# Fitting a nanobody to a strand and its neighboring helices

A histidine sits on a short strand in the middle of this binding site, with charged helical residues on one side and a patch of leucines on the other. The target is a beta-lactamase hydrolase-like protein with a phosphatase-like domain, from Methylobacillus, and the binder is a 113-residue nanobody. All structures and binding outcomes here are computed, not measured.

Target sequence, possibly a single domain: MTLTTNTFSDKFSSCPQLTVEQVADAAAAGFKTIINNRPDGEGGAEQPRSEDIRQAAEAHGLRYVHIPVVPGQMTPAQVEELAALLPSLPTPILGFCKLGTRAVNIYQQALARSPQS

Starting nanobody: EVQLVESGGGVVQPGGSLRLSCVASRIISRIFAMAWYRQTPGNQRDWLATIIIDGTPYYADSVKGRFTVSRDNAKNTVYLQMNSLRPEDTALYYCRDFDRNYWGQGTLVTVSS

Here is the predicted structure of the unmutated complex.
Amino acid sequence: MTLTTNTFSDKFSSCPQLTVEQVADAAAAGFKTIINNRPDGEGGAEQPRSEDIRQAAEAHGLRYVHIPVVPGQMTPAQVEELAALLPSLPTPILGFCKLGTRAVNIYQQALARSPQS
Amino acid sequence: EVQLVESGGGVVQPGGSLRLSCVASRIISRIFAMAWYRQTPGNQRDWLATIIIDGTPYYADSVKGRFTVSRDNAKNTVYLQMNSLRPEDTALYYCRDFDRNYWGQGTLVTVSS
């Protein structure tokens, strides 16, 4: 039940696919927002559904965002969408996909589009 | 059970205006964000605009200045006002509730002379 994260900054960390149970660990660790960048069904029947993660996040008072990114097929519109949401999302944010790499990549690109120094 | 219903699409001449509506079955003042997308055949859905729970709107660069997203909490409805329409705005338009990964049938907008 231990949640292991890769810290990118004081505002953002990433991790591999969360389980429903690990949402409680994310809340206990102080995360305020979960971003899911994994399309439903990518990992087959054993992958938790976005809806199940969302319900757990809501139950723990966390903000939940699902912007699915197909591996190797991230689009500018997906980056723009996240960039638009970032100023309104409570921090720190925990982003996940299968391995965490898509979550970090889209976050970095969305930050680059934000007009903050 | 109906989650979201888009309407207001139609045929319009270039330079014209349309207002799309998205009626939700859940109370929209409790939804973190509502968003509009459009899709043409063979392409991924393109994000257009988002309205956050506090009422703040955001727009994709492609529609800034022409499209306005708004909401009416009393009518449980989100709107997309589309002005200065162009033939490239022809698409199937969808709304989305960020609390759910649910898509309706969309509403078709055709811009042609």
């Amino acid at each position: 039940m231990t949640l292991t994260t890769n810290t990118f900054s004081d505002k953002f960390s990433s991790c591999p696919q969360l389980t429903v149970e690990q949402v409680a660990d994310a809340a206990a660790a102080g995360f305020k927002t979960i971003i899911n960048n994994r399309p439903d069904g990518e990992g087959g029947a054993e992958q938790p559904r976005s809806e199940d993660i969302r319900q757990a996040a809501e139950a723990h008072g966390l903000r939940y965002v699902h912007i699915p990114v197909v591996p190797g097929q991230m689009t500018p519109a997906q980056v723009e969408e996240l960039a638009a949401l970032l100023p309104s999302l409570p921090t720190p944010i925990l982003g996940f996909c299968k391995l965490g790499t898509r979550a970090v990549n889209i976050y970095q690109q969305a930050l680059a589009r934000s007009p903050q120094s | 059970e109906v989650q979201l219903v888009e309407s207001g699409g139609g045929v319009v001449q270039p330079g014209g205006s349309l207002r799309l509506s998205c009626v939700a079955s859940r109370i929209i003042s409790r939804i973190f964000a509502m968003a509009w997308y459009r899709q043409t055949p063979g392409n991924q859905r393109d994000w257009l605009a988002t309205i956050i729970i506090d009422g703040t709107p955001y727009y994709a660069d492609s529609v800034k200045g022409r499209f306005t997203v708004s909401r009416d909490n009393a009518k449980n409805t989100v709107y997309l006002q589309m002005n200065s329409l162009r033939p490239e705005d022809t698409a199937l338009y969808y709304c989305r509730d960020f609390d759910r990964n649910y898509w309706g049938q969309g509403t078709l907008v055709t811009v042609s002379s």

Numbering runs sequentially along each chain, without an antibody scheme. At the start, binder R96 hydrogen-bonds to the backbone of that histidine, target H66, while the binder's framework residues Y37 and W47 meet the helix around target E81. Each variant puts substitutions into the incumbent, the best binder so far, and is judged against it.

## The leucine patch and its rim

Suppose someone swaps in F32->M and R100->K. Is that an upgrade for binding? Prediction: no, a downgrade. Binder F32 rests against target R63, L85 and L89, while binder R100 lies near the similarly charged target R54. Methionine gives up the flat ring, and lysine keeps the positive charge, so the pair may loosen packing without easing repulsion. The variant has no reliable bound position.

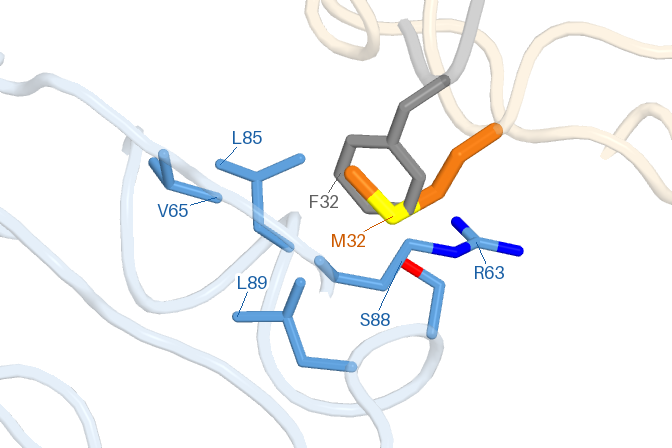
F32->M, with the old side chain gray, the new one orange, and target R63, V65, L85, S88 and L89 blue. Only one of the repeated predictions is pictured each time, with dashes for its possible hydrogen bonds; the text counts only contacts that most of the models share.

Are I52->Y and F98->E worth making? Prediction: probably not; binding is expected to fall. Binder I52 touches target S88, and binder F98 lies against target V65, E81 and L85. No dependable complex emerges after the change. A glutamate beside nonpolar groups and another acid is a plausible problem, though the bulkier tyrosine could also contribute.

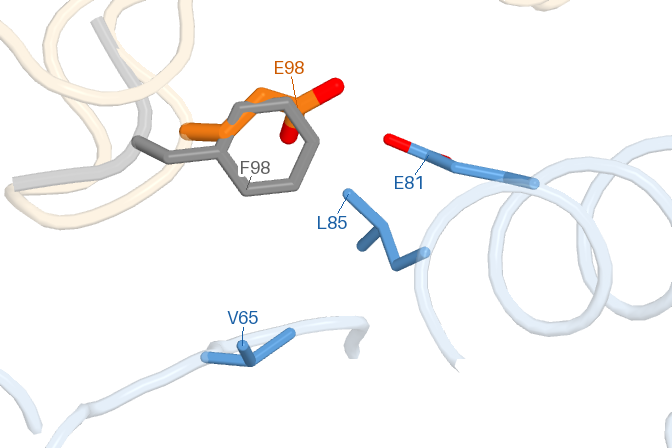
F98->E, overlaid on the earlier pose beside target V65, E81 and L85.

What happens to affinity when F32->Y and D99->K are introduced? Prediction: affinity falls. Tyrosine brings a hydroxyl toward the target's leucines. Binder D99 hydrogen-bonds through its backbone to target R54, so lysine would put a positive charge near an arginine. Either could hurt, but the variant's placement is too uncertain to tell.

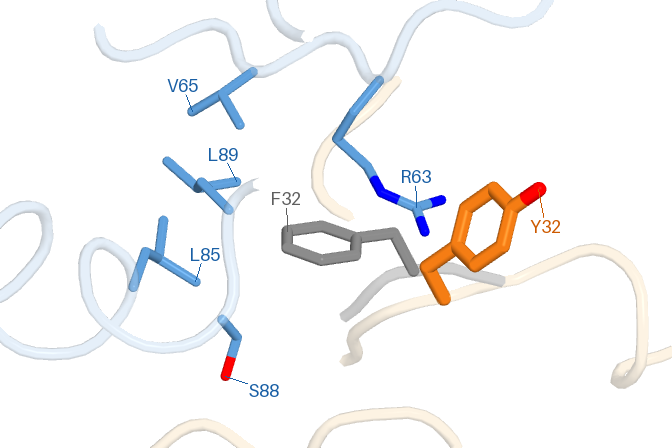
F32->Y on the earlier pose, near target R63, L85 and L89.

Is the interaction likely to be reinforced by Y58->K and R96->P? Prediction: no, likely undermined. The binder gives up both the ring covering target A84 and the arginine that reaches the backbone of target H66. Proline may also bend CDR3, the third binding loop, although there is no trustworthy complex to inspect.

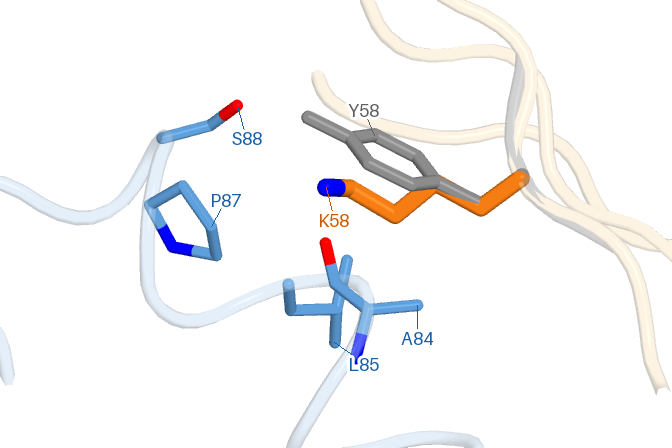
Y58->K on the earlier pose, with target A84, L85, P87 and S88.

Suppose F32->G and Y58->L go in together. Would binding improve? Prediction: no, this is a downgrade. Glycine removes the side chain facing target R63, L85 and L89, and leucine replaces the ring over target A84. The binder finds no clear seat, perhaps because it has shed so much packing surface. The starting design remains the incumbent.

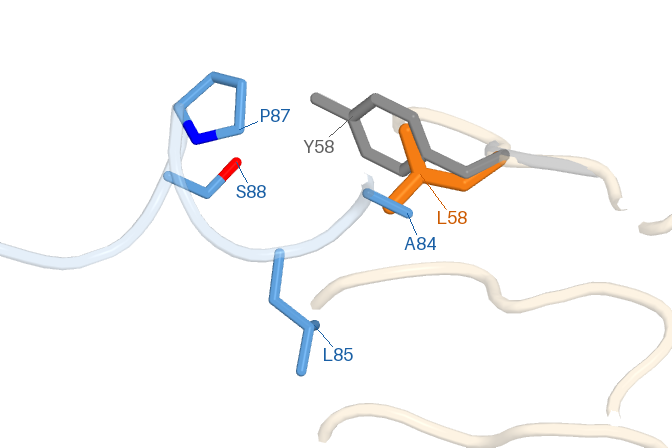
Y58->L on the earlier pose, facing target A84, P87 and S88.

## CDR3 along the strand, CDR2 beside the helix

How about R30->N, T56->K, F98->I and D99->E: are they worth it? Prediction: probably, yes; a large gain in binding is expected. Binder I98 keeps the old ring's contacts with target V65 and L85, leaves target E81, and adds a backbone-to-backbone hydrogen bond with target H66. Isoleucine favors extended backbones, which may help it pair with a strand.

Binder position 99 trades its backbone bond to target R54 for a salt bridge with target R63, and binder Y58 gains a hydrogen bond to target S88. Binder positions 30 and 56 make no lasting contact before or after. The credit cannot be divided, and all four substitutions enter the new incumbent.

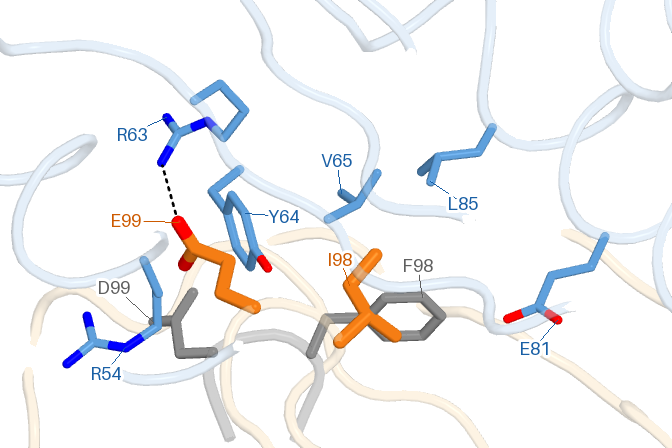
F98->I and D99->E among target R54, R63, V65, E81 and L85.

What happens to affinity with Y58->T and I98->F? Prediction: it falls sharply. Threonine is probably too short to reach target A84 and S88 as tyrosine does. Phenylalanine returns to the position that now pairs with target H66, and might disturb that arrangement. The new contacts cannot be read with confidence.

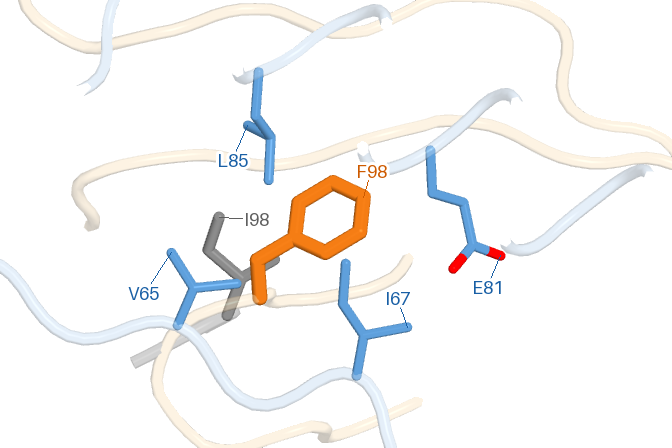
I98->F beside target V65, I67, E81 and L85.

Are Y58->F and E99->T likely to reinforce the interaction? Prediction: yes, likely reinforced. Binder F58 still covers target A84 but has no hydroxyl for target S88. Binder T99 gives up the salt bridge to target R63 and settles against target R54 and Y64, while binder R100 gains a salt bridge with target E51. The new contacts appear to outweigh the lost ones, and both substitutions carry forward.

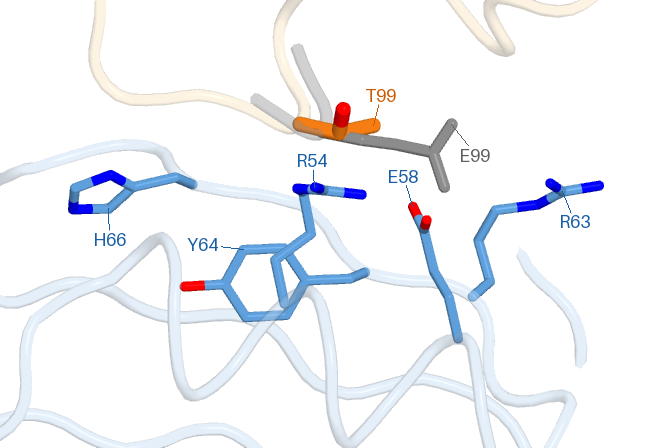
E99->T with target R54, E58, R63, Y64 and H66.

## Around the histidine

Suppose someone swaps in Y59->K and N101->D. Is that an upgrade? Prediction: no, a large downgrade. Binder position 59 only grazes target E80 either way. Binder N101 hydrogen-bonds to target D40 and lies against both it and target H66, whereas D101 merely brushes the histidine, plausibly because the two aspartates repel. Binder R100 also loses its bridge to target E51, and binder Q44 its bond to the backbone of target Q73.

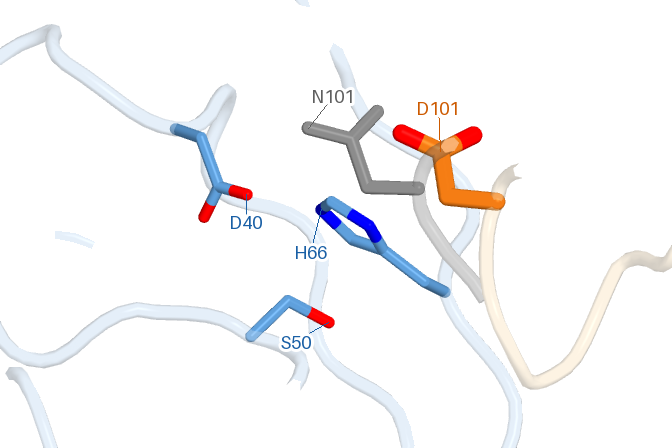
N101->D near target D40, S50 and H66.

Is it worth pairing I98->F with N101->H? Prediction: probably not; binding should drop steeply. Rings replace both the isoleucine against target V65 and the asparagine bonded to target D40. Crowding around the strand is one possible reading, but no convincing bound arrangement is available to check it.

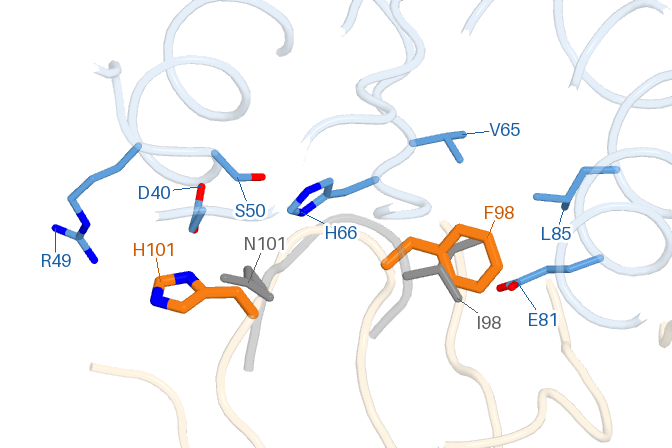
I98->F and N101->H with target D40, V65, H66 and L85.

What do Y59->N and N101->H do to affinity? Prediction: it falls a long way. Binder N59, like the tyrosine, hardly meets target E80. Binder H101 spreads across target P39, D40, H66 and P68 but lacks asparagine's hydrogen bond. Touching more residues need not mean fitting better, though losing the tyrosine could also affect the nanobody itself.

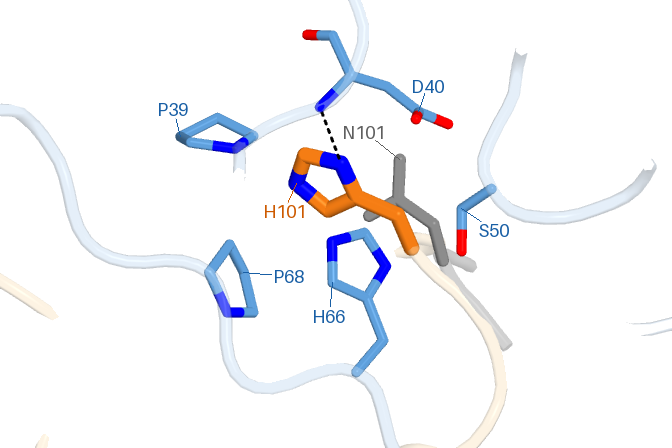
N101->H among target P39, D40, H66 and P68.

Is the interaction likely to be strengthened by F32->M and R96->K? Prediction: no, likely badly undermined. Methionine may cover target R63, L85 and L89 less well than a ring does. Lysine retains arginine's charge but lacks its broad hydrogen-bonding tip, which may matter for reaching the backbone of target H66. Conservative as they look, these substitutions leave the docking unresolved.

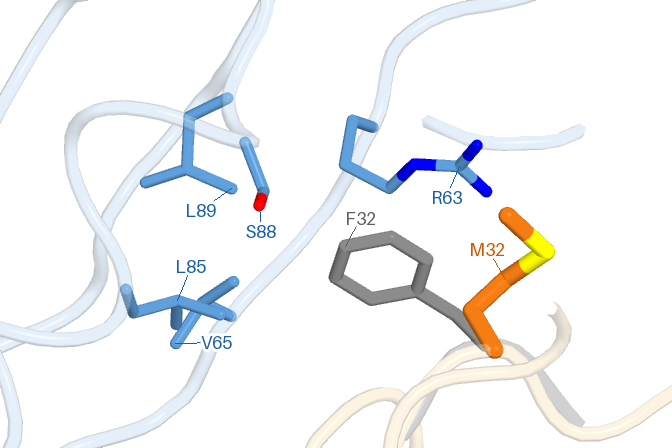
F32->M on the earlier pose, against target R63, L85 and L89.

Suppose F58->Y and I98->F restore two starting residues. Is that an upgrade? Prediction: no, a major downgrade. The incumbent's contacts here, with target A84, V65 and H66, give way to an uncertain complex. Every return to phenylalanine at binder position 98 has now fared badly. That casts suspicion on the ring, although it always arrives with another substitution and the starting design accommodates it.

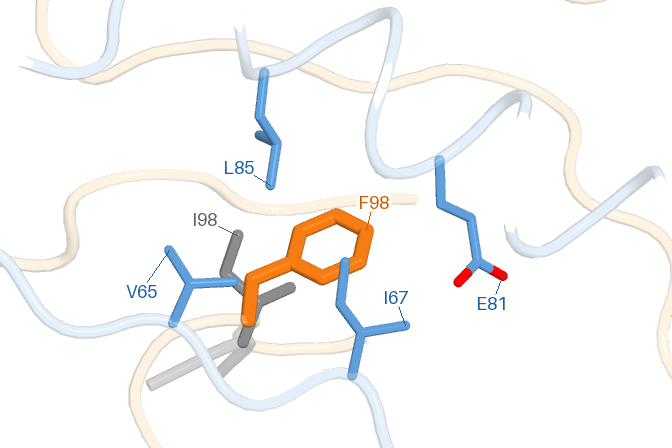
I98->F facing target V65, I67, E81 and L85.

Would T99->E and N101->G be worthwhile? Prediction: probably, yes; a gain in binding is expected. Binder E99 keeps threonine's packing against target R54 and Y64 and adds a salt bridge to that arginine. Binder G101 lets go of target D40 and only skims target H66, so glycine may be offering room or flexibility.

Elsewhere, binder W47 reaches target A77 and binder I98 meets target E81. Binder Q44 loses its bond to target Q73, and binder D61 loses both a backbone bond and a like-charge encounter with target E80. This variant becomes the incumbent.

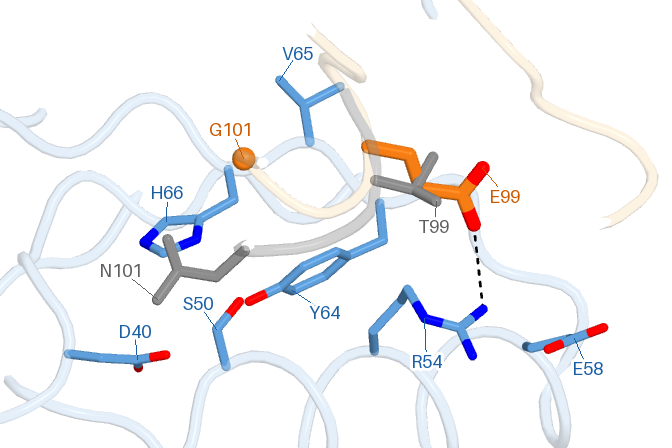
T99->E and N101->G with target D40, R54, Y64 and H66.

## Between the strand and the helices

What happens to affinity when A35->R and I98->W are introduced? Prediction: it drops greatly. Binder A35 scarcely reaches target E81, and arginine could in principle pair with that acid. But binder I98 already lies against it while bonding to target H66. Two much larger side chains may overfill this space, and no credible placement emerges.

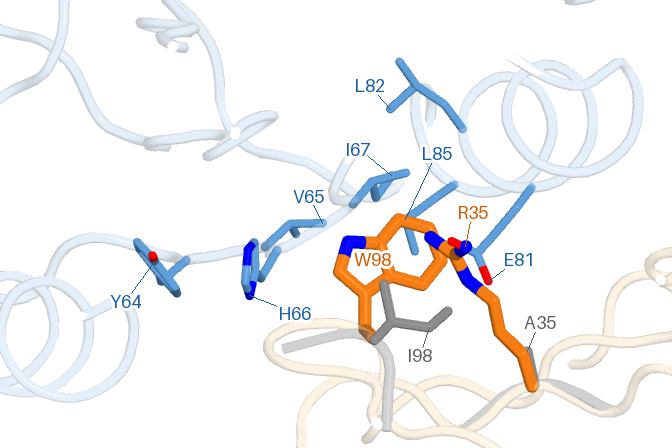
I98->W and A35->R on the earlier pose, with target V65, H66, E81 and L85.

Are I98->T and E99->L likely to reinforce the interaction? Prediction: no, likely much weakened. Threonine keeps isoleucine's branching but is smaller and more polar, while leucine cannot form the salt bridge to target R54. With the bound position in doubt, lost packing and lost charge pairing both remain candidate causes.

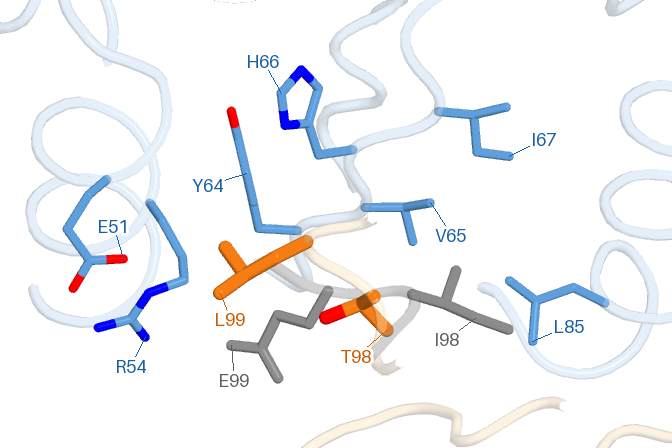
E99->L and I98->T on the earlier pose, near target R54, Y64, V65 and H66.

Suppose someone swaps in F58->Y and E99->D. Is that an upgrade? Prediction: yes, an upgrade. Binder Y58 keeps target A84, adds target P87 and hydrogen-bonds to target S88. The shorter binder D99 gives up target R54 and Y64 and sits near the like-charged target E58, but its backbone now pairs with that of target H66.

Binder R100 also gains a backbone hydrogen bond to the histidine, and binder I52 meets target S88, while binder F32 leaves target L85. The added hydrogen bonds plausibly outweigh the costs, and both substitutions are kept.

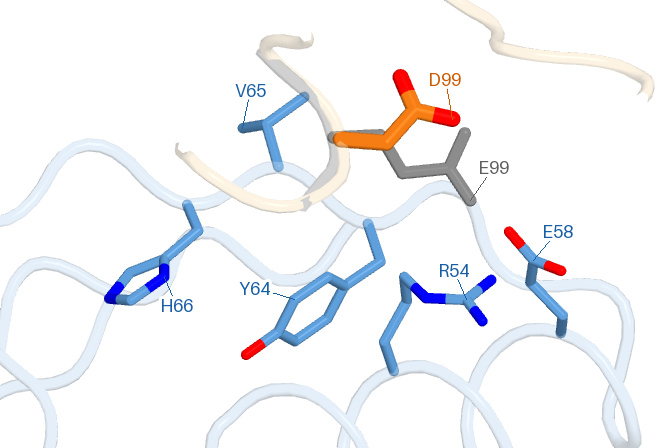
E99->D beside target R54, E58, Y64, V65 and H66.

Are I52->M and R100->I worth a try? Prediction: probably not; a large loss of binding is expected. Isoleucine removes a repulsion with target R54, but binder R100 also leans on that residue and makes a backbone bond to target H66. Methionine changes the shape facing target S88. Either substitution might explain why the variant has no well-defined place on the target.

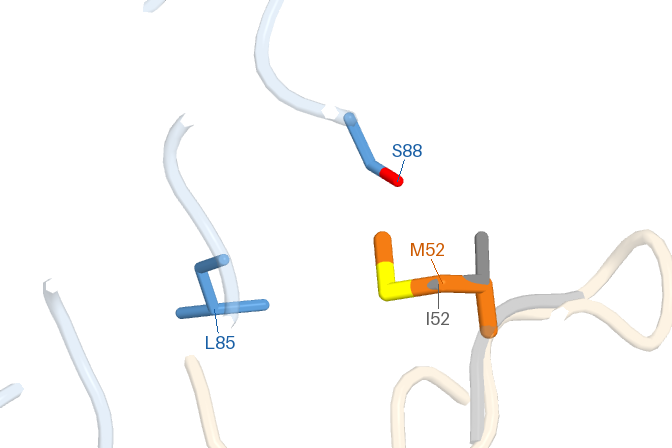
I52->M on the earlier pose, next to target L85 and S88.

## The whole interface

The best design is the variant made with F58->Y and E99->D, and it is predicted to bind far better than the start, with a confidently modelled interface. Those two substitutions restore original residues, leaving R30->N, T56->K, F98->I and N101->G as the net changes.

Final nanobody: EVQLVESGGGVVQPGGSLRLSCVASRIISNIFAMAWYRQTPGNQRDWLATIIIDGKPYYADSVKGRFTVSRDNAKNTVYLQMNSLRPEDTALYYCRDIDRGYWGQGTLVTVSS

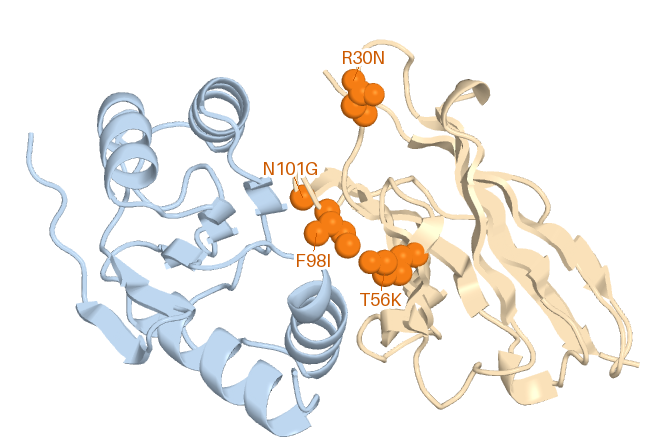
The final complex, with the target pale blue, the binder pale orange, and side chains that differ from the start as orange spheres.

The predictions favor a CDR3 that runs along the target's strand, with binder R96, I98, D99 and R100 all hydrogen-bonding to target H66. Binder position 98 does best with the medium-sized, nonpolar isoleucine against target V65, E81 and L85. Position 99 accepts aspartate, glutamate or threonine depending on its neighbors, and glycine suits position 101.

Around that core, the predictions favor aromatic side chains: binder F32 against target R63 and L89, binder Y37 and W47 around target E81, and a ring at binder position 58 over target A84, with tyrosine also reaching target S88.

Because substitutions always come in groups, the warnings are tentative. In the binder, the predictions argue against aromatic or polar residues at 98, lysine or leucine at 99, aspartate or histidine at 101, losing the ring at 58, and replacing F32, I52, R96 or R100.